# Shaping a minibinder for an RCK domain

The target is an RCK N-terminal domain-containing protein from a Chloroflexota bacterium. Its binding site is a mostly helical surface with adjoining loops, where aromatic and aliphatic side chains mix with polar and charged ones.

The target sequence, which may be one domain of the protein, is: MINDSSEDLTQIAKPQKILVVGGGKLGSKLVTDLSKDGHVLRVVENSLEKFSELSADLIESNSVSTMLGDYTDRHFWNQMNLNDIEILVAITESDSCNLYIAQIATHILRISKVFVLLSDDNLADVYKSFDFKVISISDLFVSSVKSYISIEEDV

The 69-residue minibinder starts as: MSAEKIWEKLIEIARKSKKLDAELYEKMFEALLSAGDDDAMEEFMRRALEEARGDPEVREEVEELLKEL

Structure prediction before any mutation:
Amino acid sequence: MINDSSEDLTQIAKPQKILVVGGGKLGSKLVTDLSKDGHVLRVVENSLEKFSELSADLIESNSVSTMLGDYTDRHFWNQMNLNDIEILVAITESDSCNLYIAQIATHILRISKVFVLLSDDNLADVYKSFDFKVISISDLFVSSVKSYISIEEDV
Amino acid sequence: MSAEKIWEKLIEIARKSKKLDAELYEKMFEALLSAGDDDAMEEFMRRALEEARGDPEVREEVEELLKEL
Repeated sequence: MINDSSEDLTQIAKPQKILVVGGGKLGSKLVTDLSKDGHVLRVVENSLEKFSELSADLIESNSVSTMLGDYTDRHFWNQMNLNDIEILVAITESDSCNLYIAQIATHILRISKVFVLLSDDNLADVYKSFDFKVISISDLFVSSVKSYISIEEDV
Repeated sequence: MSAEKIWEKLIEIARKSKKLDAELYEKMFEALLSAGDDDAMEEFMRRALEEARGDPEVREEVEELLKEL
């Protein structure tokens, strides 16, 4: 008997509400890709021109909302209503700023899953065992090259 | 010594460093005080001390501060 359940959709991710802080072009690419997966995105940037990479279609559909603010200011964070945010991603240009945002997100906002992009390998090593997820740019590049090599050798 | 006092001393040490971000440490400390989470205060303090110990400019002062733990 064929299993005719249309709801065998475990491959469809449950939509989540995600806050992305900074990142310019990287942030816009992440937001766009996650929106295509069905997630609802909020983007915080510190200057208006950083929003120029976001598609007007995404904003008009309410898949992506934008907010201009000083994300290094605790008053900014205290005024935001983030009770529905399940995931925060800190990808500003500054490792120290990303760590600050991650700590606010984890310990004041109590967001359950927090990702932090760090470019300094020493900082990444120091903070890897914290209760937020550290993502290292160099580790990602090395992993990607290794993965490419392995895939071609599997032939 | 309390985690709060260690944070205060660490911020003073960081102000002497060209590499450490004393303003960020200050913001972290203020945020942790606001949260009222003593375990997080101590955990972040230990990570910040480990970061600062990697800076040779202030390493001796950080090592002395670590003895207070």

All structures and binding outcomes here are computational predictions, and none has been measured.

Site residues are numbered 72 and above, so lower numbers always mean the binder. At the start, binder helix 2 lies against target T72, R74, S96, L99, Y100 and Q103, while helix 3 reaches Q103, H107 and the stretch from L123 to F132. Each round mutates the incumbent, the best design so far, and is judged against it.

## 1. What do E to D at position 30, A to P at 40 and E to Y at 43 do?

Together they are predicted to weaken binding. In the incumbent, E30 grazes target R74, A40 rests on H107 and E43 lies against F130. The variant has no reliable bound arrangement, so its contacts are unknown. Proline may disturb helix 3, but this round cannot separate the mutations.

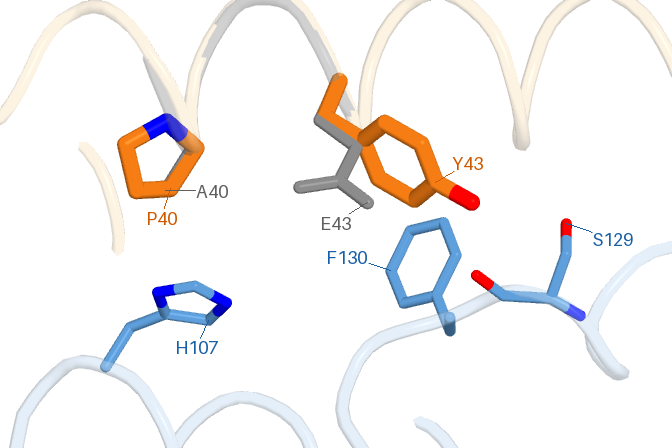
E to Y at 43 and A to P at 40 are overlaid on the earlier pose near target H107, S129 and F130, with old side chains gray, new ones orange and target residues blue. Dashes in these pictures mark polar contacts in a single prediction; the text counts only contacts that most of the models share.

## 2. What about E to R at position 30, A to F at 31 and E to P at 43?

Predicted affinity falls. E30 and A31 both skim target R74 beforehand, and the variant cannot be placed with confidence. Charge repulsion from R74, crowding at 31 and a proline within helix 3 are all plausible causes.

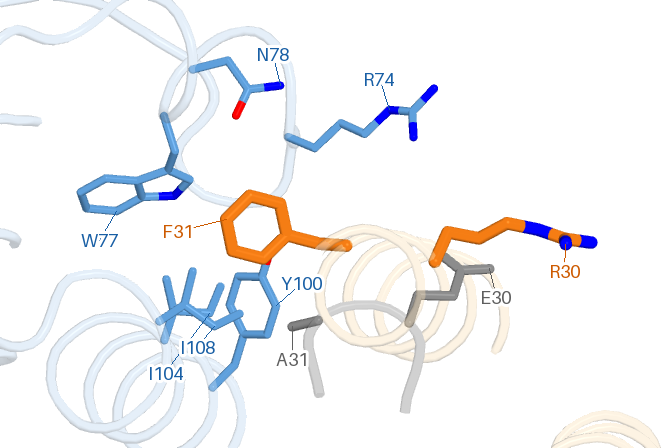
A to F at 31 and E to R at 30 appear with target R74, W77, N78, Y100, I104 and I108.

## 3. How do E to M at position 43, F to H at 44 and R to W at 47 fare?

The modelled interface deteriorates. The original F44 sits among target Q103, H107, F130 and F132, while R47 hydrogen-bonds to S129 and the V126 backbone. Replacing both may unsettle helix 3, though there is no dependable new pose to inspect.

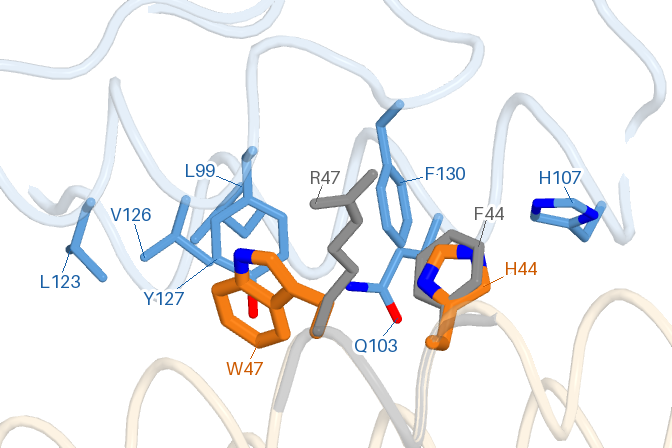
F to H at 44 and R to W at 47 are overlaid on the earlier pose near target Q103, H107, V126, Y127 and F130.

## 4. What happens with E to K at position 43 alone?

The predicted effect is negative. E43 lies on target F130 near the like-charged D131, so lysine looks like a sensible swap. Yet the variant's position on the target is uncertain, and the contacts do not explain why.

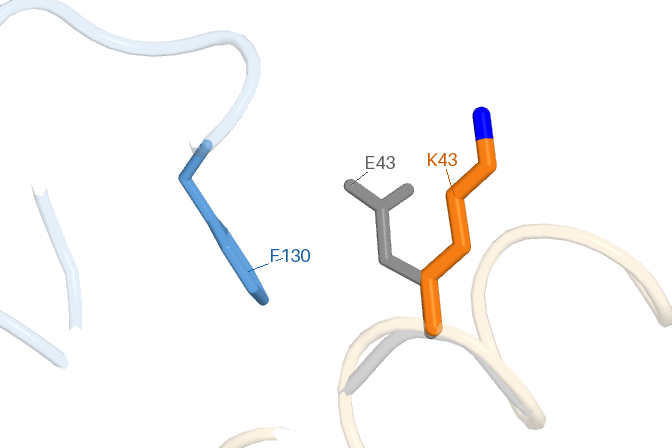
E to K at 43 is overlaid on the earlier pose beside target F130.

## 5. What follows from A to L at position 35, R to Q at 47 and E to F at 51?

This variant is predicted to bind more weakly. Beforehand, A35 brushes target H107, I108 and R110, R47 bonds to V126 and S129, and E51 bonds to Y127. Lost hydrogen bonds or added bulk could matter, but no trustworthy pose emerges. The starting design remains the incumbent.

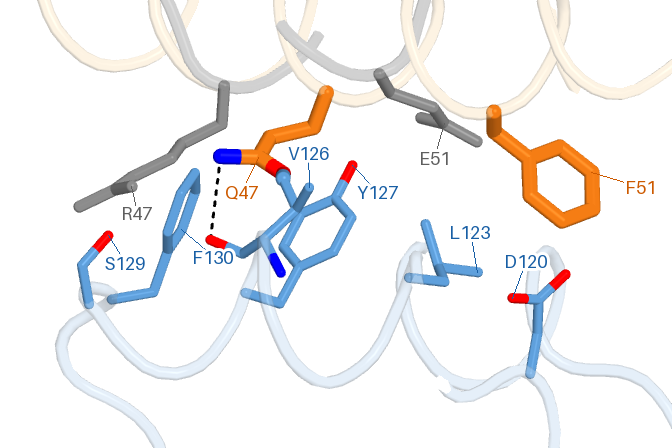
R to Q at 47 and E to F at 51 appear with target L123, V126, Y127, S129 and F130.

## 6. What do L to M at position 24, E to K at 43 and E to L at 51 do?

Predicted affinity rises sharply, and all three mutations carry forward. On helix 2, M24 keeps leucine's contacts with target S96 and Y100 and also reaches T72. On helix 3, K43 turns a like-charge pairing with D131 into a salt bridge. L51 gives up the hydrogen bond to Y127 but nestles against N122, L123 and V126, a largely nonpolar patch that plausibly suits leucine better than glutamate.

Elsewhere, binder L32 gains contact with H107, while F44 eases away from Q103 and F132. No single mutation can take the credit. Since K43 alone is unfavorable in round 4, its value may depend on the other changes.

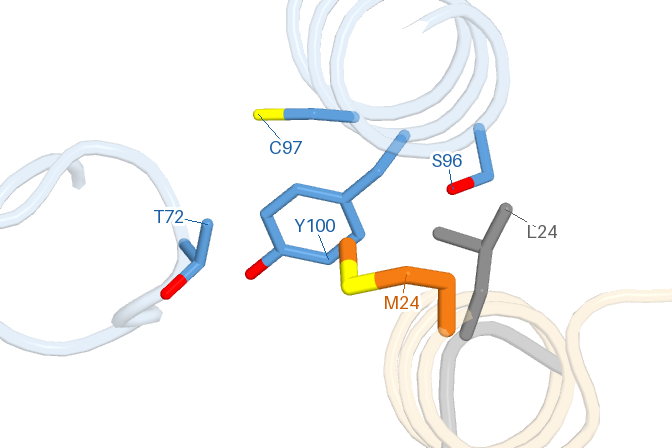
L to M at 24 appears with target T72, S96, C97 and Y100.

## 7. How does R to A at position 47 fare?

It is predicted to strengthen binding and joins the incumbent. By now, R47 leans on target V126 and Y127 without its original hydrogen bonds. Alanine fits against Y127 and F130, and binder K43 gains a hydrogen bond to the S129 backbone. A small, helix-friendly side chain may let helix 3 settle more comfortably against these aromatic rings.

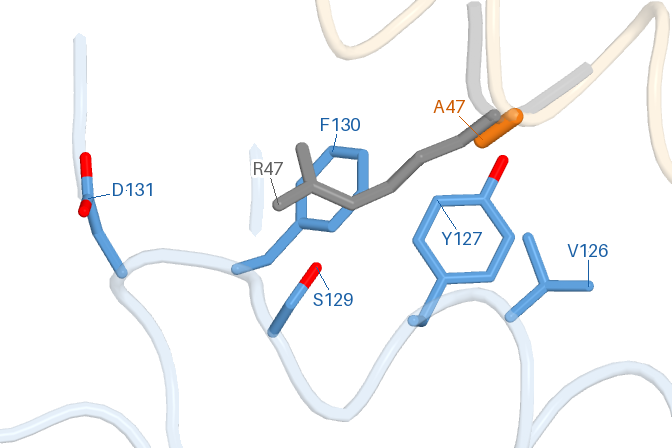
R to A at 47 appears with target V126, Y127, S129, F130 and D131.

## 8. What about L to Y at position 20, A to L at 31 and A to S at 48?

The modelled interface deteriorates badly. Loop position 20 has no consistent target contact either way, and S48 only grazes Y127. L31 presses against target R74, Q103, I104 and I108, where alanine makes only glancing contact. Meanwhile, the hydrogen bonds from binder Y25 to Y127 and from K43 to S129 disappear, suggesting that the extra bulk disturbs the fit elsewhere.

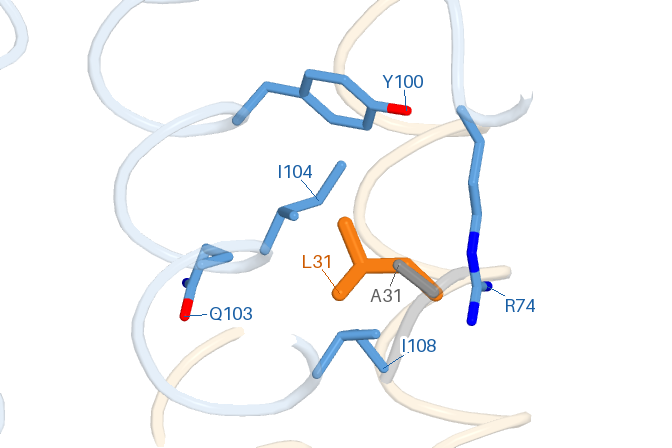
A to L at 31 appears with target R74, Y100, Q103, I104 and I108.

## 9. What if L to Y at position 20 and A to L at 31 come with G to Y at 54?

Predicted affinity falls steeply. Y20 stays clear of the target, L31 makes the same contacts as in round 8, and Y54 on helix 3 newly reaches target N122. However, Y25 loses its bond to Y127 and L51 loses contact with V126. The shared mutations are suspects, though neither is isolated here.

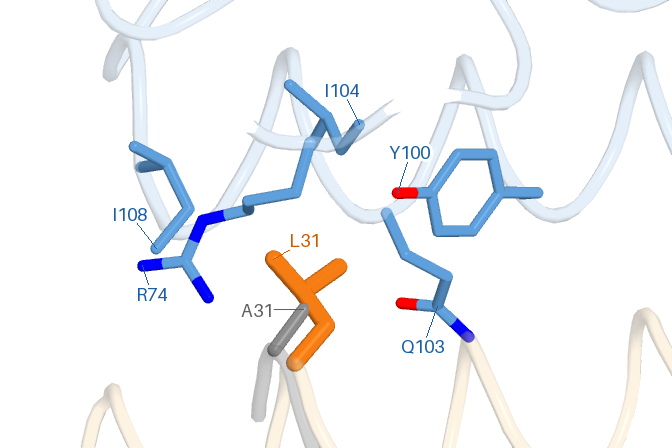
A to L at 31 is shown among target R74, Y100, Q103, I104 and I108.

## 10. What do M to Q at position 24, E to G at 30 and A to M at 31 do?

They are predicted to weaken binding greatly. The incumbent's M24 tucks against target T72, S96, C97 and Y100, whereas the variant has no reliable placement. Glutamine may be too polar there, glycine may loosen helix 2, and methionine may crowd position 31.

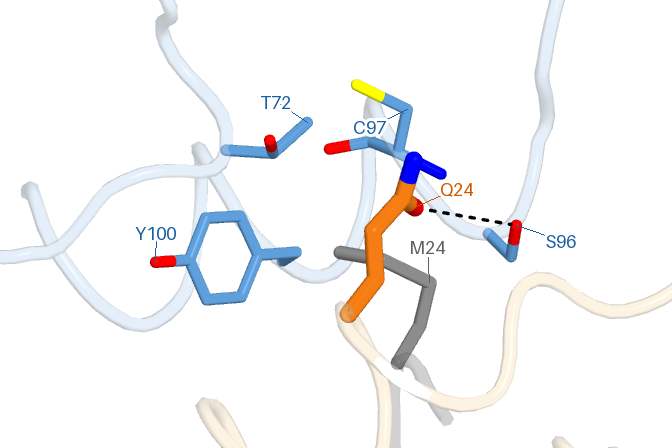
M to Q at 24 appears with target T72, S96, C97 and Y100.

## 11. What happens with A to L at position 31 alone?

The design is predicted to bind more weakly. Leucine again replaces alanine's light touch with packing against target R74, Q103, I104 and I108. Binder L51 gains Y127, but A40 loses H107. Leucine may act as a wedge, adding local contact at a cost to the overall fit. The larger losses in rounds 8 and 9 suggest that their other mutations also contribute.

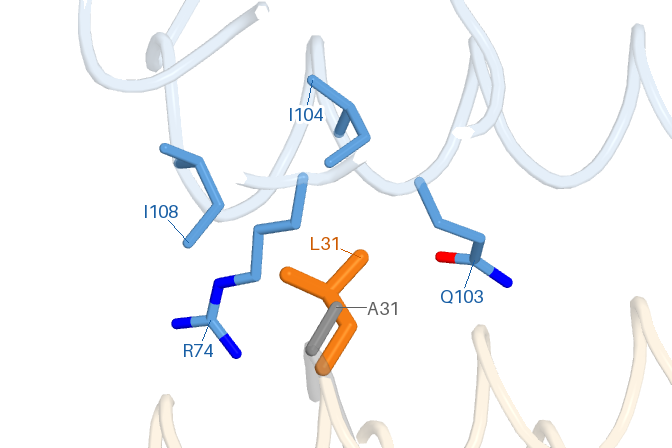
A to L at 31 appears with target R74, Q103, I104 and I108.

## 12. How does A to P at position 40 fare alone?

The predicted effect is strongly negative. Proline rests on target H107 as alanine does, while binder M24 loses contact with C97. That modest change hardly explains the result. Proline lacks a backbone amide hydrogen and restricts backbone geometry, so it may strain helix 3.

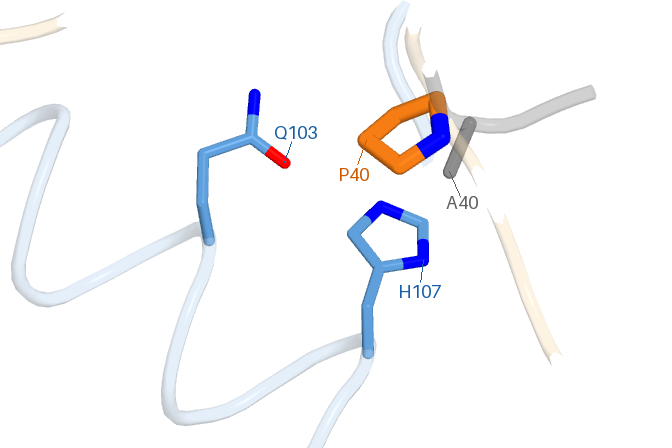
A to P at 40 appears with target Q103 and H107.

## 13. What about S to E at position 34, F to Y at 44 and L to V at 51?

Predicted affinity falls. E34 swaps a hydrogen bond with target R74 for a salt bridge. Where F44 only skims the surface, Y44 meets Q103, H107, F130 and F132 and hydrogen-bonds to H107. But the shorter V51 loses N122, and binder M28 loses L99. Those losses, or valine's lower helix propensity, may outweigh the new contacts.

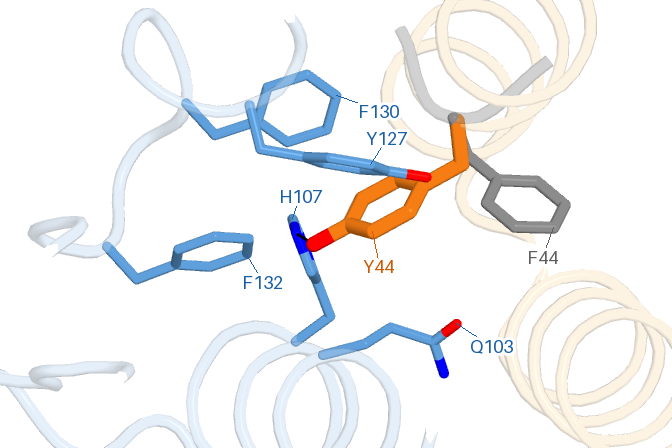
F to Y at 44 appears with target Q103, H107, Y127, F130 and F132.

## 14. What follows from L to K at position 32, A to K at 40 and F to M at 44?

The modelled interface deteriorates severely. L32 and A40 both lie against target H107 in the incumbent, with F44 lightly touching Q103 and F130. The variant cannot be positioned reliably. Charged lysines may be poor substitutes for the nonpolar packing around H107.

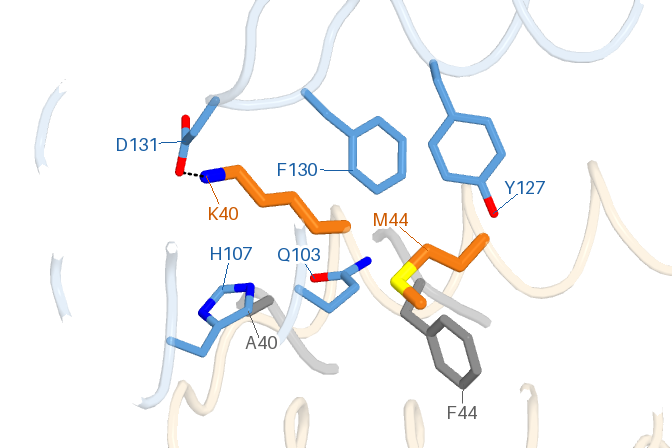
F to M at 44 and A to K at 40 appear with target Q103, H107, Y127, F130 and D131.

## 15. What do Y to L at position 25, K to D at 27 and E to R at 30 do?

The variant is predicted to bind far more weakly. In the incumbent, Y25 bonds to target Y127, while K27 bonds to the T72 backbone and lies along Y100. The mutated binder adopts a different pose, with none of the new residues holding a consistent contact. Leucine and aspartate side chains cannot donate hydrogen bonds, which may release helix 2.

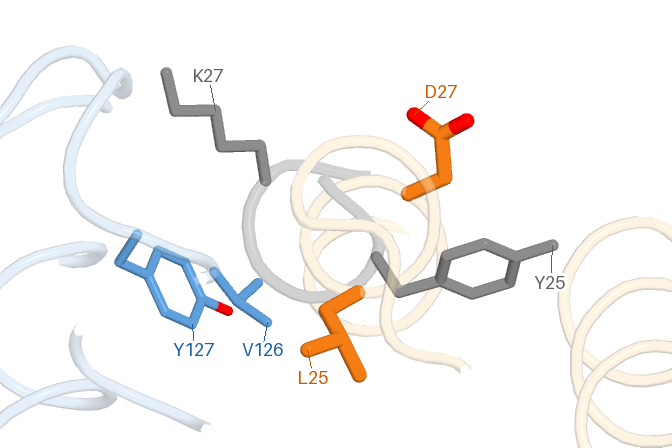
K to D at 27 and Y to L at 25 appear with target V126 and Y127, the old binder overlaid on the new pose.

## 16. What happens with M to H at position 24?

Predicted affinity drops sharply. Methionine fits against target T72, S96, C97 and Y100, but histidine yields no dependable pose. A rigid, polar ring probably cannot follow this surface as a flexible, nonpolar chain does.

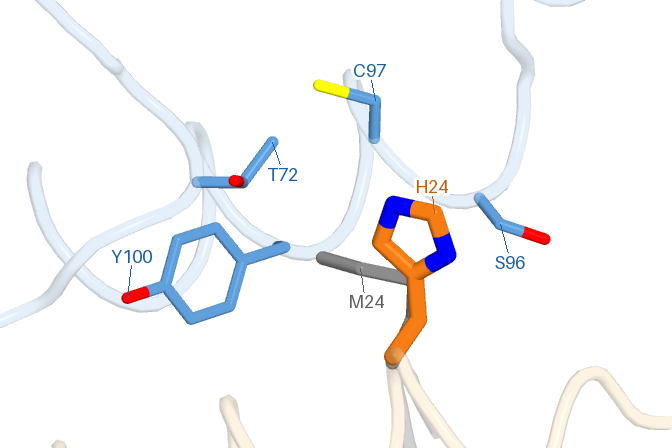
M to H at 24 appears with target T72, S96, C97 and Y100.

## What this target wants

The best design comes from round 7 and carries M24, K43, A47 and L51. Its interface is confidently modelled, and it is predicted to bind far more tightly than the start.

Its sequence is: MSAEKIWEKLIEIARKSKKLDAEMYEKMFEALLSAGDDDAMEKFMRAALELARGDPEVREEVEELLKEL

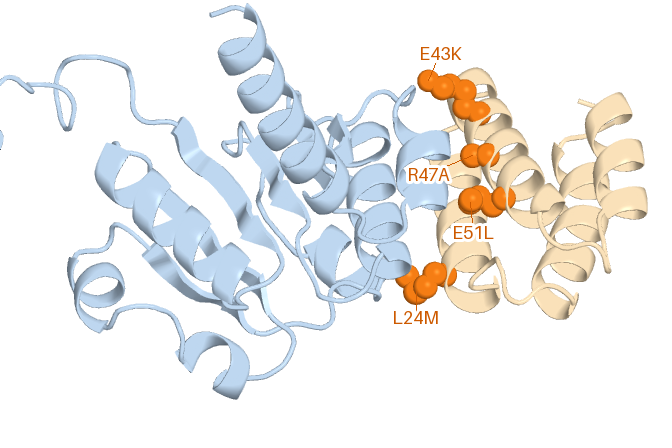
The final complex shows the target in pale blue and the binder in pale orange, with mutated side chains as orange spheres.

On binder helix 2, the predictions favor a flexible, nonpolar residue at 24 against target Y100 and a small one at 31. The best model also keeps M28 against L99, Y100 and Q103, with hydrogen bonds from Y25 to Y127, K27 to T72, S34 to R74 and loop residue D21 to S96. Nonpolar L32, A35 and A40 surround target H107.

On helix 3, they favor alanine over arginine at 47, against target Y127 and F130. Lysine at 43 beside S129 and F130, and leucine at 51 against L123 and V126, are supported only as a combination with M24.

The predictions argue against proline at 40, bulk at 31 and polar replacements at 24. Less directly, they disfavor lysines around H107 and removing the hydrogen-bond donors at 25 and 27. Overall, they favor side chains that let both helices sit well together over those that simply add contacts.